Engineer: The target is the RhuM protein from Bacteroidales: MKRGIIIIENKTVSVTGNEVWMTATEIAGLFHAGVPAVNAAIKAVRKSDVLNDYEVCRYMRLENGLHADVYALEIIIPIAFRLNTYCTHVFRRWWKTEKYGRKL

The starting binder is this nanobody, with both chains numbered sequentially: QVQLVESGGGLVQPGGSLRLSCAASGSLSSFDYVGWYRQAPGEQRESVASMFTEVFRRYADSVKGRFTISRDNAKNTVALQMNSLKPEDTAVYYCHAARFTIGDIQAYWGQGTQVTVSS

Here is the predicted structure of the unmutated complex.
Amino acid sequence: MKRGIIIIENKTVSVTGNEVWMTATEIAGLFHAGVPAVNAAIKAVRKSDVLNDYEVCRYMRLENGLHADVYALEIIIPIAFRLNTYCTHVFRRWWKTEKYGRKL
Amino acid sequence: QVQLVESGGGLVQPGGSLRLSCAASGSLSSFDYVGWYRQAPGEQRESVASMFTEVFRRYADSVKGRFTISRDNAKNTVALQMNSLKPEDTAVYYCHAARFTIGDIQAYWGQGTQVTVSS
């Protein structure tokens, strides 16, 4: 297993690896949102001029041996800004703090 | 409206180095994402390197170990150090920055700087 995963526990955000790659199901679990809402948010973010789809979406073999589409931070972060849950609020606060140079 | 202006491009021999710089008219600290993209003639634009915070950096596989992205918020610039250049690195290089707000992505692009790697 080589991919990083974002976790929210007790109002604390942490990352478990070096480079974040998460499935739509993992993003849904992270933000406590439905998979359909996450998929719609992914679609909306990918339509923007911000990202190159070839660099932020990969088809990857997971640690359980199954293959899935995984998404980079470039997609995950703006999803937190499109969904309105307690966990997206916690994530956005953490992101603004980390953006200004705070360490994890 | 933010303007991004690239500099540092030029002609270089294979194995050489260049340092690209991107100056912003607004505060770079307001952006969630800064990065470098490149586009060769007849090709799609591709991400080269990006930076979300002082810590989170990502590089295209083709440039890992050769290119380094950095930013200097005091000088309001983002840079790309390009070492061990190859002819395949020939492209127009674009500076890119984005700000994430509720329900929106505000994205900005520079006009580009030409990098040519040839004998």

Analyst: All structures and binding outcomes here are predicted, not measured.

Engineer: Binder F52, in CDR2, rests against target L73, E74, I77 and W95. What does F52L do to binding?

Analyst: It enhances predicted binding and becomes the running best. Leucine touches the same residues, although binder D32 loses its salt bridge to target K99. A smaller, branched side chain may fit this largely hydrophobic patch better.

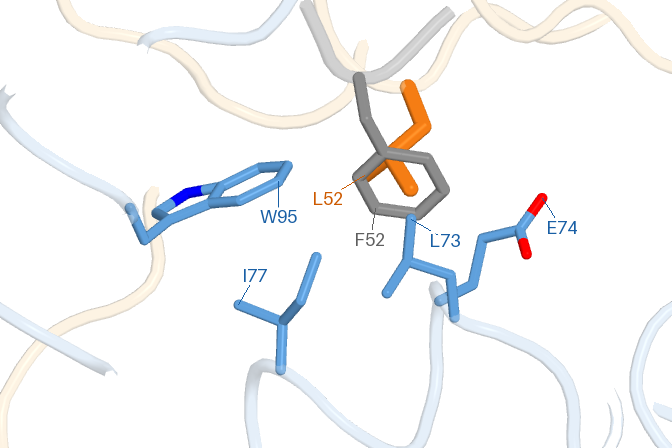
F52L, with the old side chain gray, the new one orange, and target L73, E74, I77 and W95 blue. In every panel, a dashed line is a polar contact in that particular model; the text follows the consensus of the predictions, so the two can differ.

Engineer: Binder R58, in CDR2, forms salt bridges with target E19 and E74 and hydrogen-bonds to the E55 backbone. With R58H, is binding predicted to drop?

Analyst: Yes, so R58 stays. Histidine contacts only E74. Shorter and mostly neutral, it probably cannot span these acidic residues.

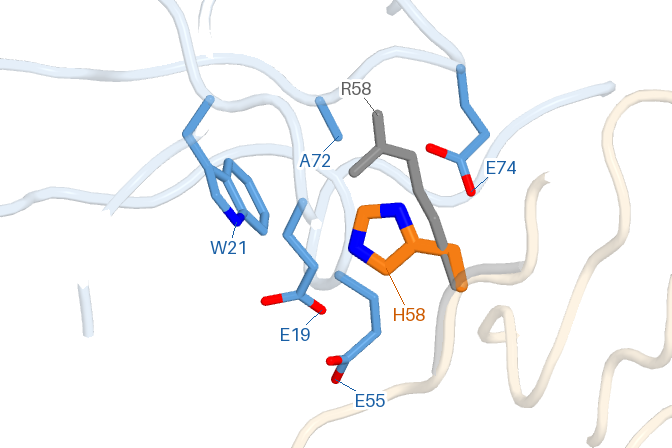
R58H near target E19, E55 and E74, with the old binder laid onto the new pose.

Engineer: Binder Y33, in CDR1, lies against target L51. Does Y33H loosen the binder's hold?

Analyst: No, the predicted hold is about the same, and the mutation is not kept. Histidine still meets L51, so one ring apparently substitutes for the other.

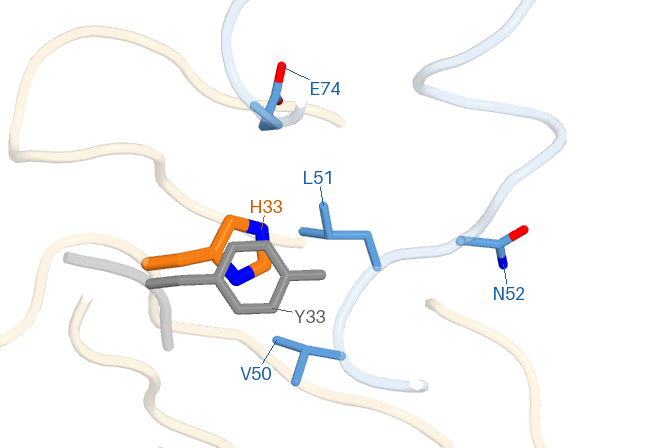
Y33H beside target V50, L51, N52 and E74.

Engineer: Can I order Y33L, at that same L51 contact, without losing binding?

Analyst: Yes, binding is predicted to improve, and Y33L joins the running best. Leucine only grazes target V50, L51 and E74. Binder W109 gains contact with target D49 and V50, while binder I105 leaves V50. Removing the ring may let the surrounding surfaces settle better.

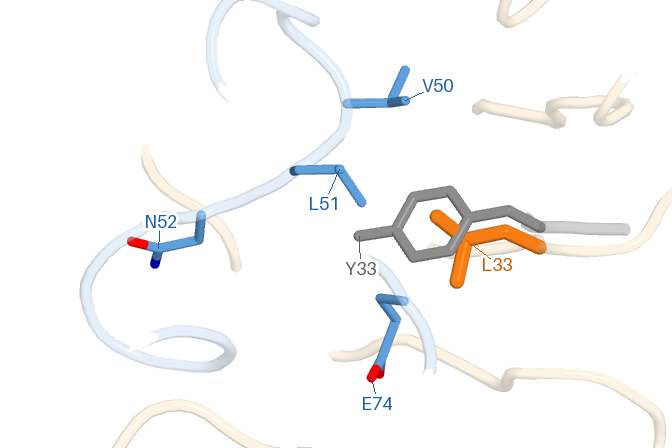
Y33L beside target V50, L51, N52 and E74.

Engineer: Binder S29, in CDR1, just brushes target Y100. How would binding shift with S29A?

Analyst: Predicted binding hardly shifts, so serine stays. Alanine makes no lasting contact, suggesting there is little here to lose.

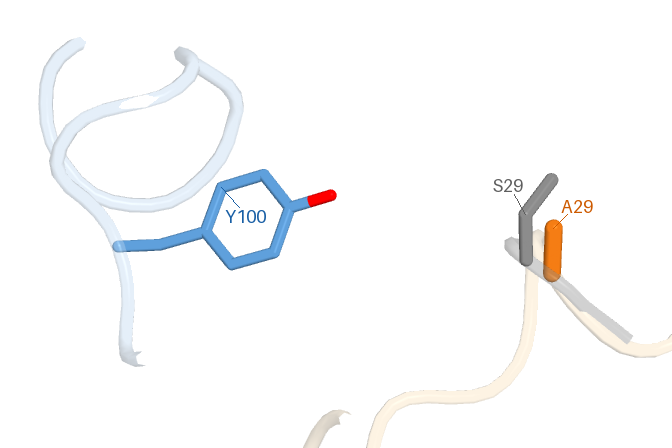
S29A near target Y100.

Engineer: In CDR2, binder T53 touches target W95, and binder V55 skims target G101 and R102. True or false: T53S+V55R strengthens binding.

Analyst: True, predicted binding improves, and both enter the running best. S53 hydrogen-bonds to target E98 and touches K99, while R55 hydrogen-bonds to the target backbone at V15 and G17. Binder F56 also gains target V15 and E98. The added hydrogen bonds plausibly help, but neither mutation can be credited alone.

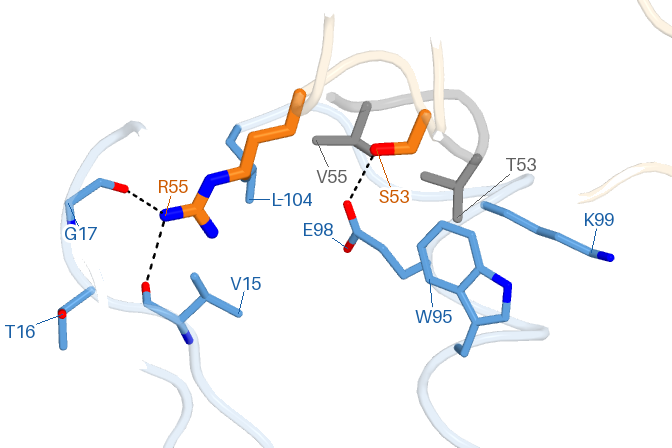
T53S+V55R near target V15, G17, W95, E98 and K99, with the old binder laid onto the new pose.

Engineer: Binder L52 sits against target L73, E74, I77 and W95, and R55 has those backbone bonds. Explain what L52R+R55L does.

Analyst: It greatly impairs predicted binding and is discarded. R52 forms a salt bridge with E74 but loses I77, L55 has no stable contact, and the binder shifts. Both crowding a charge among hydrophobic residues and removing the backbone bonds could contribute.

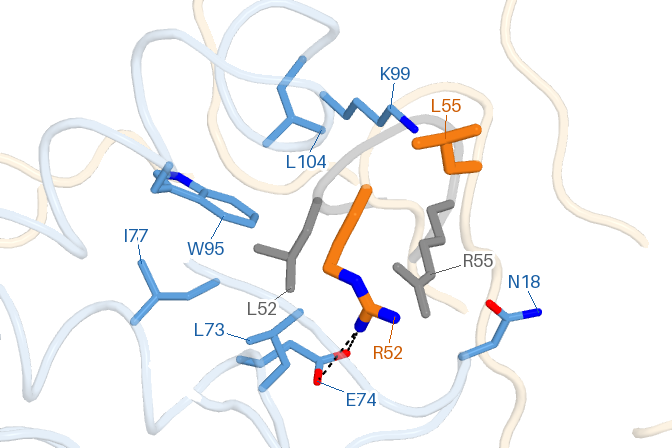
L52R+R55L with target L73, E74, I77 and W95.

Engineer: Binder S29 now lies against target Y100 and bonds to it through its own backbone. Assume S29A is introduced here. Is binding predicted to drop?

Analyst: No, it is predicted to stay level, and S29 remains. Alanine keeps the packing without the hydrogen bond, which seems dispensable.

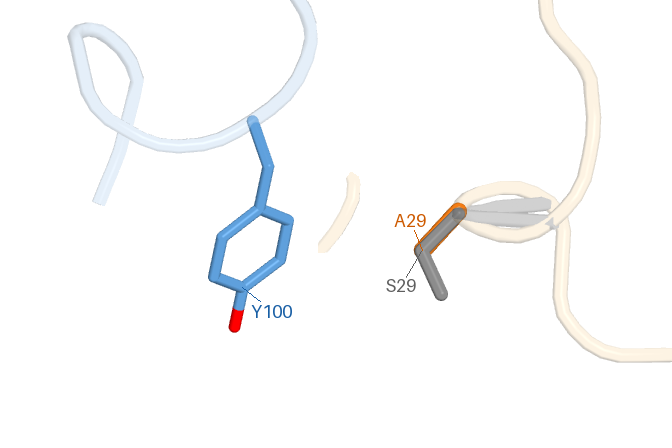
S29A beside target Y100.

Engineer: Binder R55 bonds to target V15 and G17, and binder A107, in CDR3, touches target V50. Does R55L+A107Y reduce the hold?

Analyst: Yes, the predicted hold is much reduced, so neither is kept. L55 scarcely reaches target E98, Y107 meets target S48 and V50, and the pose moves. Lost backbone bonds, tyrosine's bulk or both may be responsible.

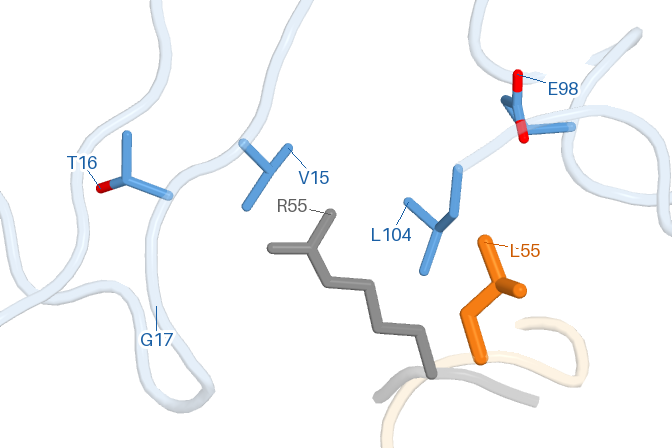
R55L with target V15, G17 and E98.

Engineer: Can I safely order the reversion L52F, where leucine meets target L73, E74, I77 and W95?

Analyst: No, binding is expected to drop, so L52 stays. Phenylalanine has the same partners, but binder S47 loses its hydrogen bond to target E55, and binder R55 its packing against target V15. This again suggests leucine's shape fits better.

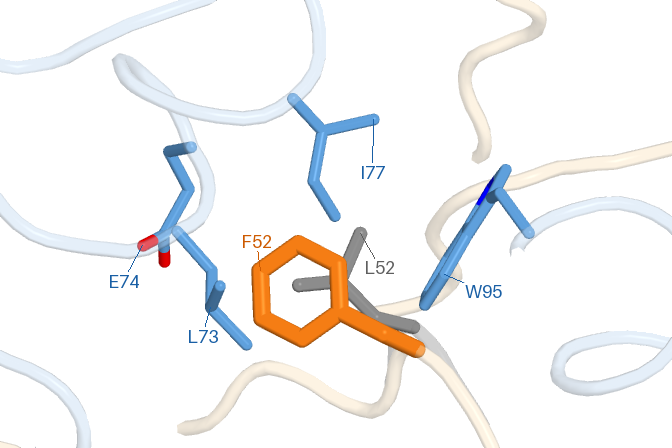
L52F against target L73, E74, I77 and W95.

Engineer: How would binding shift with L52F+R55Y, changing both that leucine and the arginine bonded to target V15 and G17?

Analyst: It is predicted to weaken sharply, and the running best stands. F52 keeps the same partners, while Y55 finds no steady one. Since L52F alone costs less, losing arginine's backbone bonds probably adds to the damage.

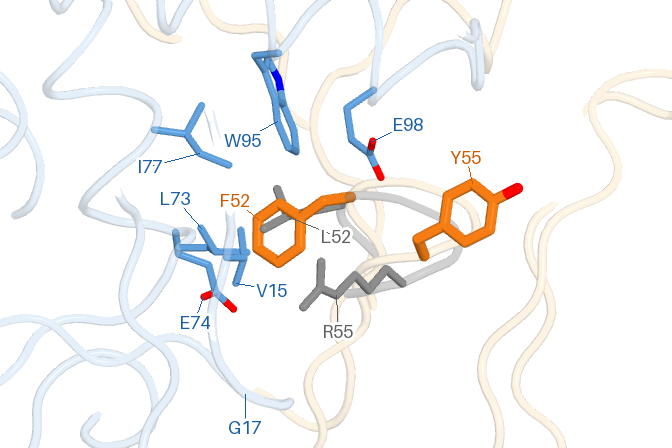
L52F+R55Y with target V15, G17, L73, E74, I77 and W95.

Engineer: The backbone of binder G103, in CDR3, hydrogen-bonds to target F81 and R82. True or false: G103A strengthens binding.

Analyst: False; predicted binding is essentially unchanged, and glycine stays. Alanine retains only the R82 bond, so the F81 bond appears nonessential.

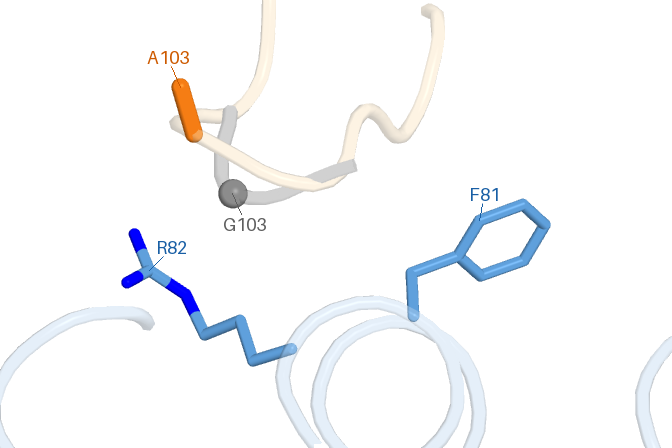
G103A beside target F81 and R82.

Engineer: In CDR3, binder F100 nestles against target I77, P78 and F81, and binder A107 against target V50. What does F100R+A107K do?

Analyst: It severely impairs modelled binding and is dropped. The binder repositions, with R100 pairing with target D49 and touching L51 and P78, and K107 pairing with target D53. These salt bridges apparently cannot replace the lost hydrophobic packing, though each mutation's share is unknown.

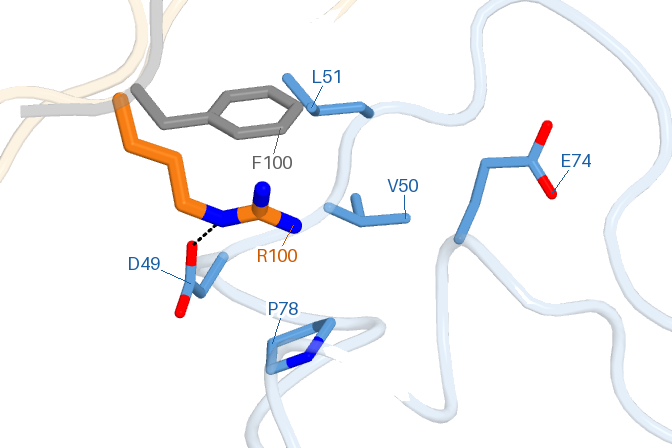
F100R near target D49, L51 and P78, with the old binder laid onto the new pose.

Engineer: Binder L28, in CDR1, has no consistent target contact. Is L28I predicted to lower binding?

Analyst: No, it is predicted to stay level, so L28 remains. Isoleucine also stays off the target, which likely explains it.

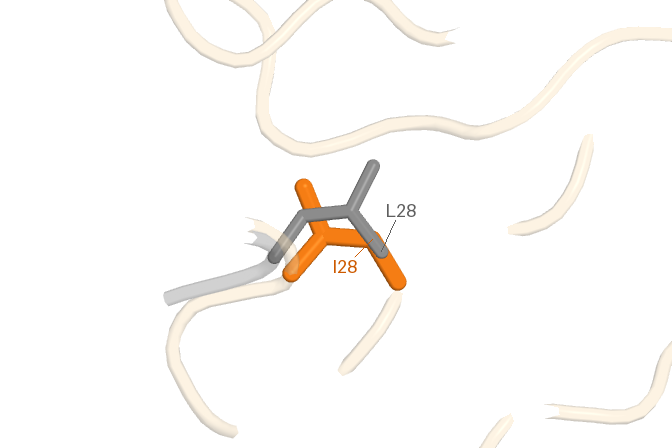
L28I, with no target residue close enough to draw.

Engineer: Binder F56, in CDR2, touches target V15, L73 and E98, while binder F100 covers target I77, P78 and F81. Does F56Y+F100W weaken the hold?

Analyst: Yes, the predicted hold is reduced, and both phenylalanines stay. W100 keeps the same partners, but Y56 retains only L73. Binder S53 and R55 lose hydrogen bonds to target E98 and V15, respectively. Either larger side chain might unsettle CDR2.

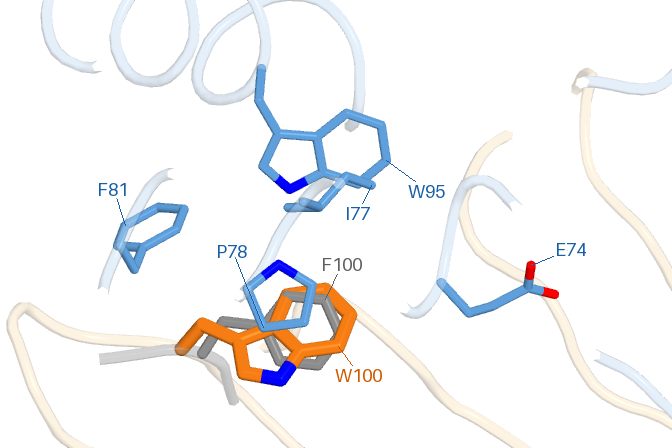
F100W against target I77, P78 and F81.

Engineer: In CDR3, binder I102 touches target F81, and binder G103 bonds to target F81 and R82. Can I order I102L+G103D without losing binding?

Analyst: Yes, binding is expected to hold steady, though the running best is unchanged. L102 still meets F81, and the D103 backbone still bonds to R82. This stretch of loop seems tolerant.

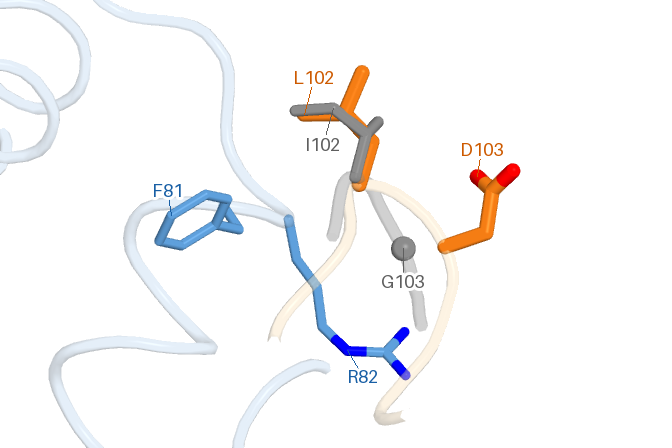
I102L+G103D beside target F81 and R82.

Engineer: Binder D32, in CDR1, hydrogen-bonds to target W95 and forms a salt bridge with K99. How would D32E shift binding?

Analyst: It is predicted to weaken, so D32 stays. Glutamate keeps the salt bridge and touches both residues, but loses the W95 hydrogen bond. Its extra carbon probably misplaces the carboxylate.

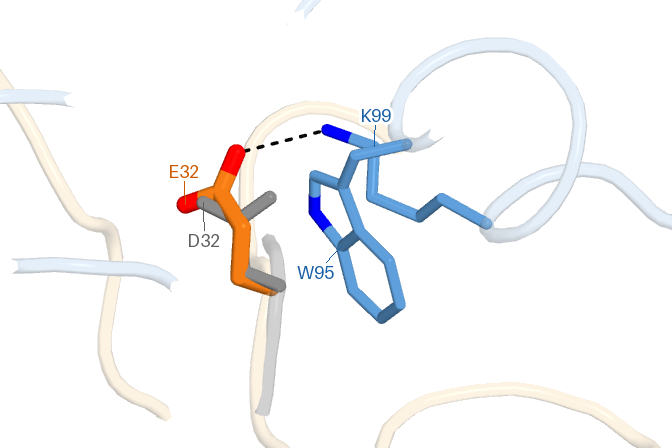
D32E beside target W95 and K99.

Engineer: Binder S30, in CDR1, lightly touches target K99 and Y100. True or false: S30D strengthens binding.

Analyst: False; the mutant is predicted to bind about equally and is not kept. Aspartate only grazes K99, apparently too loosely for a salt bridge.

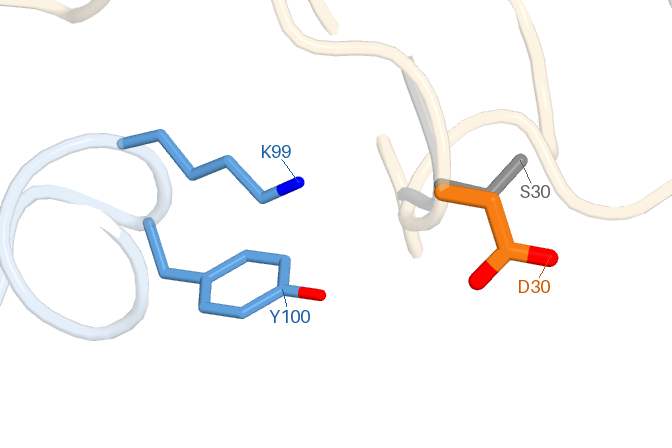
S30D near target K99 and Y100.

Engineer: Which design is best overall?

Analyst: Y33L+F52L+T53S+V55R is predicted to bind far better than the start, with a confidently modelled interface: QVQLVESGGGLVQPGGSLRLSCAASGSLSSFDLVGWYRQAPGEQRESVASMLSERFRRYADSVKGRFTISRDNAKNTVALQMNSLKPEDTAVYYCHAARFTIGDIQAYWGQGTQVTVSS

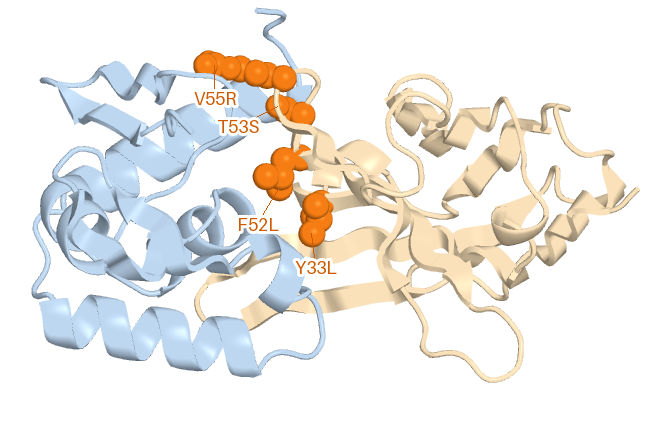
The whole final complex, with the target pale blue, the binder pale orange and the mutated side chains as orange spheres.

Engineer: What does this target want from a binder?

Analyst: The predictions favor hydrophobic packing bordered by well-placed polar groups. For packing, they favor binder L52 against target L73, I77 and W95, binder F56 against target V15 and L73, and binder F100 against target I77, P78 and F81. Leucine also beats the rings tried at binder position 33.

For polar contacts, they favor binder R55 reaching the target backbone at V15 and G17, binder R58 bridging target E19 and E74, and the short binder D32 meeting target W95 and K99. Binder S53 adds a bond to target E98, and the small binder A107 fits against target V50. Support for binder positions 53, 56, 100 and 107 comes only from paired mutations.

The changes tried at binder positions 28, 29, 30, 102 and 103 matter little. The predictions argue against replacing either arginine, lengthening D32, or putting extra bulk or charge into the hydrophobic contacts.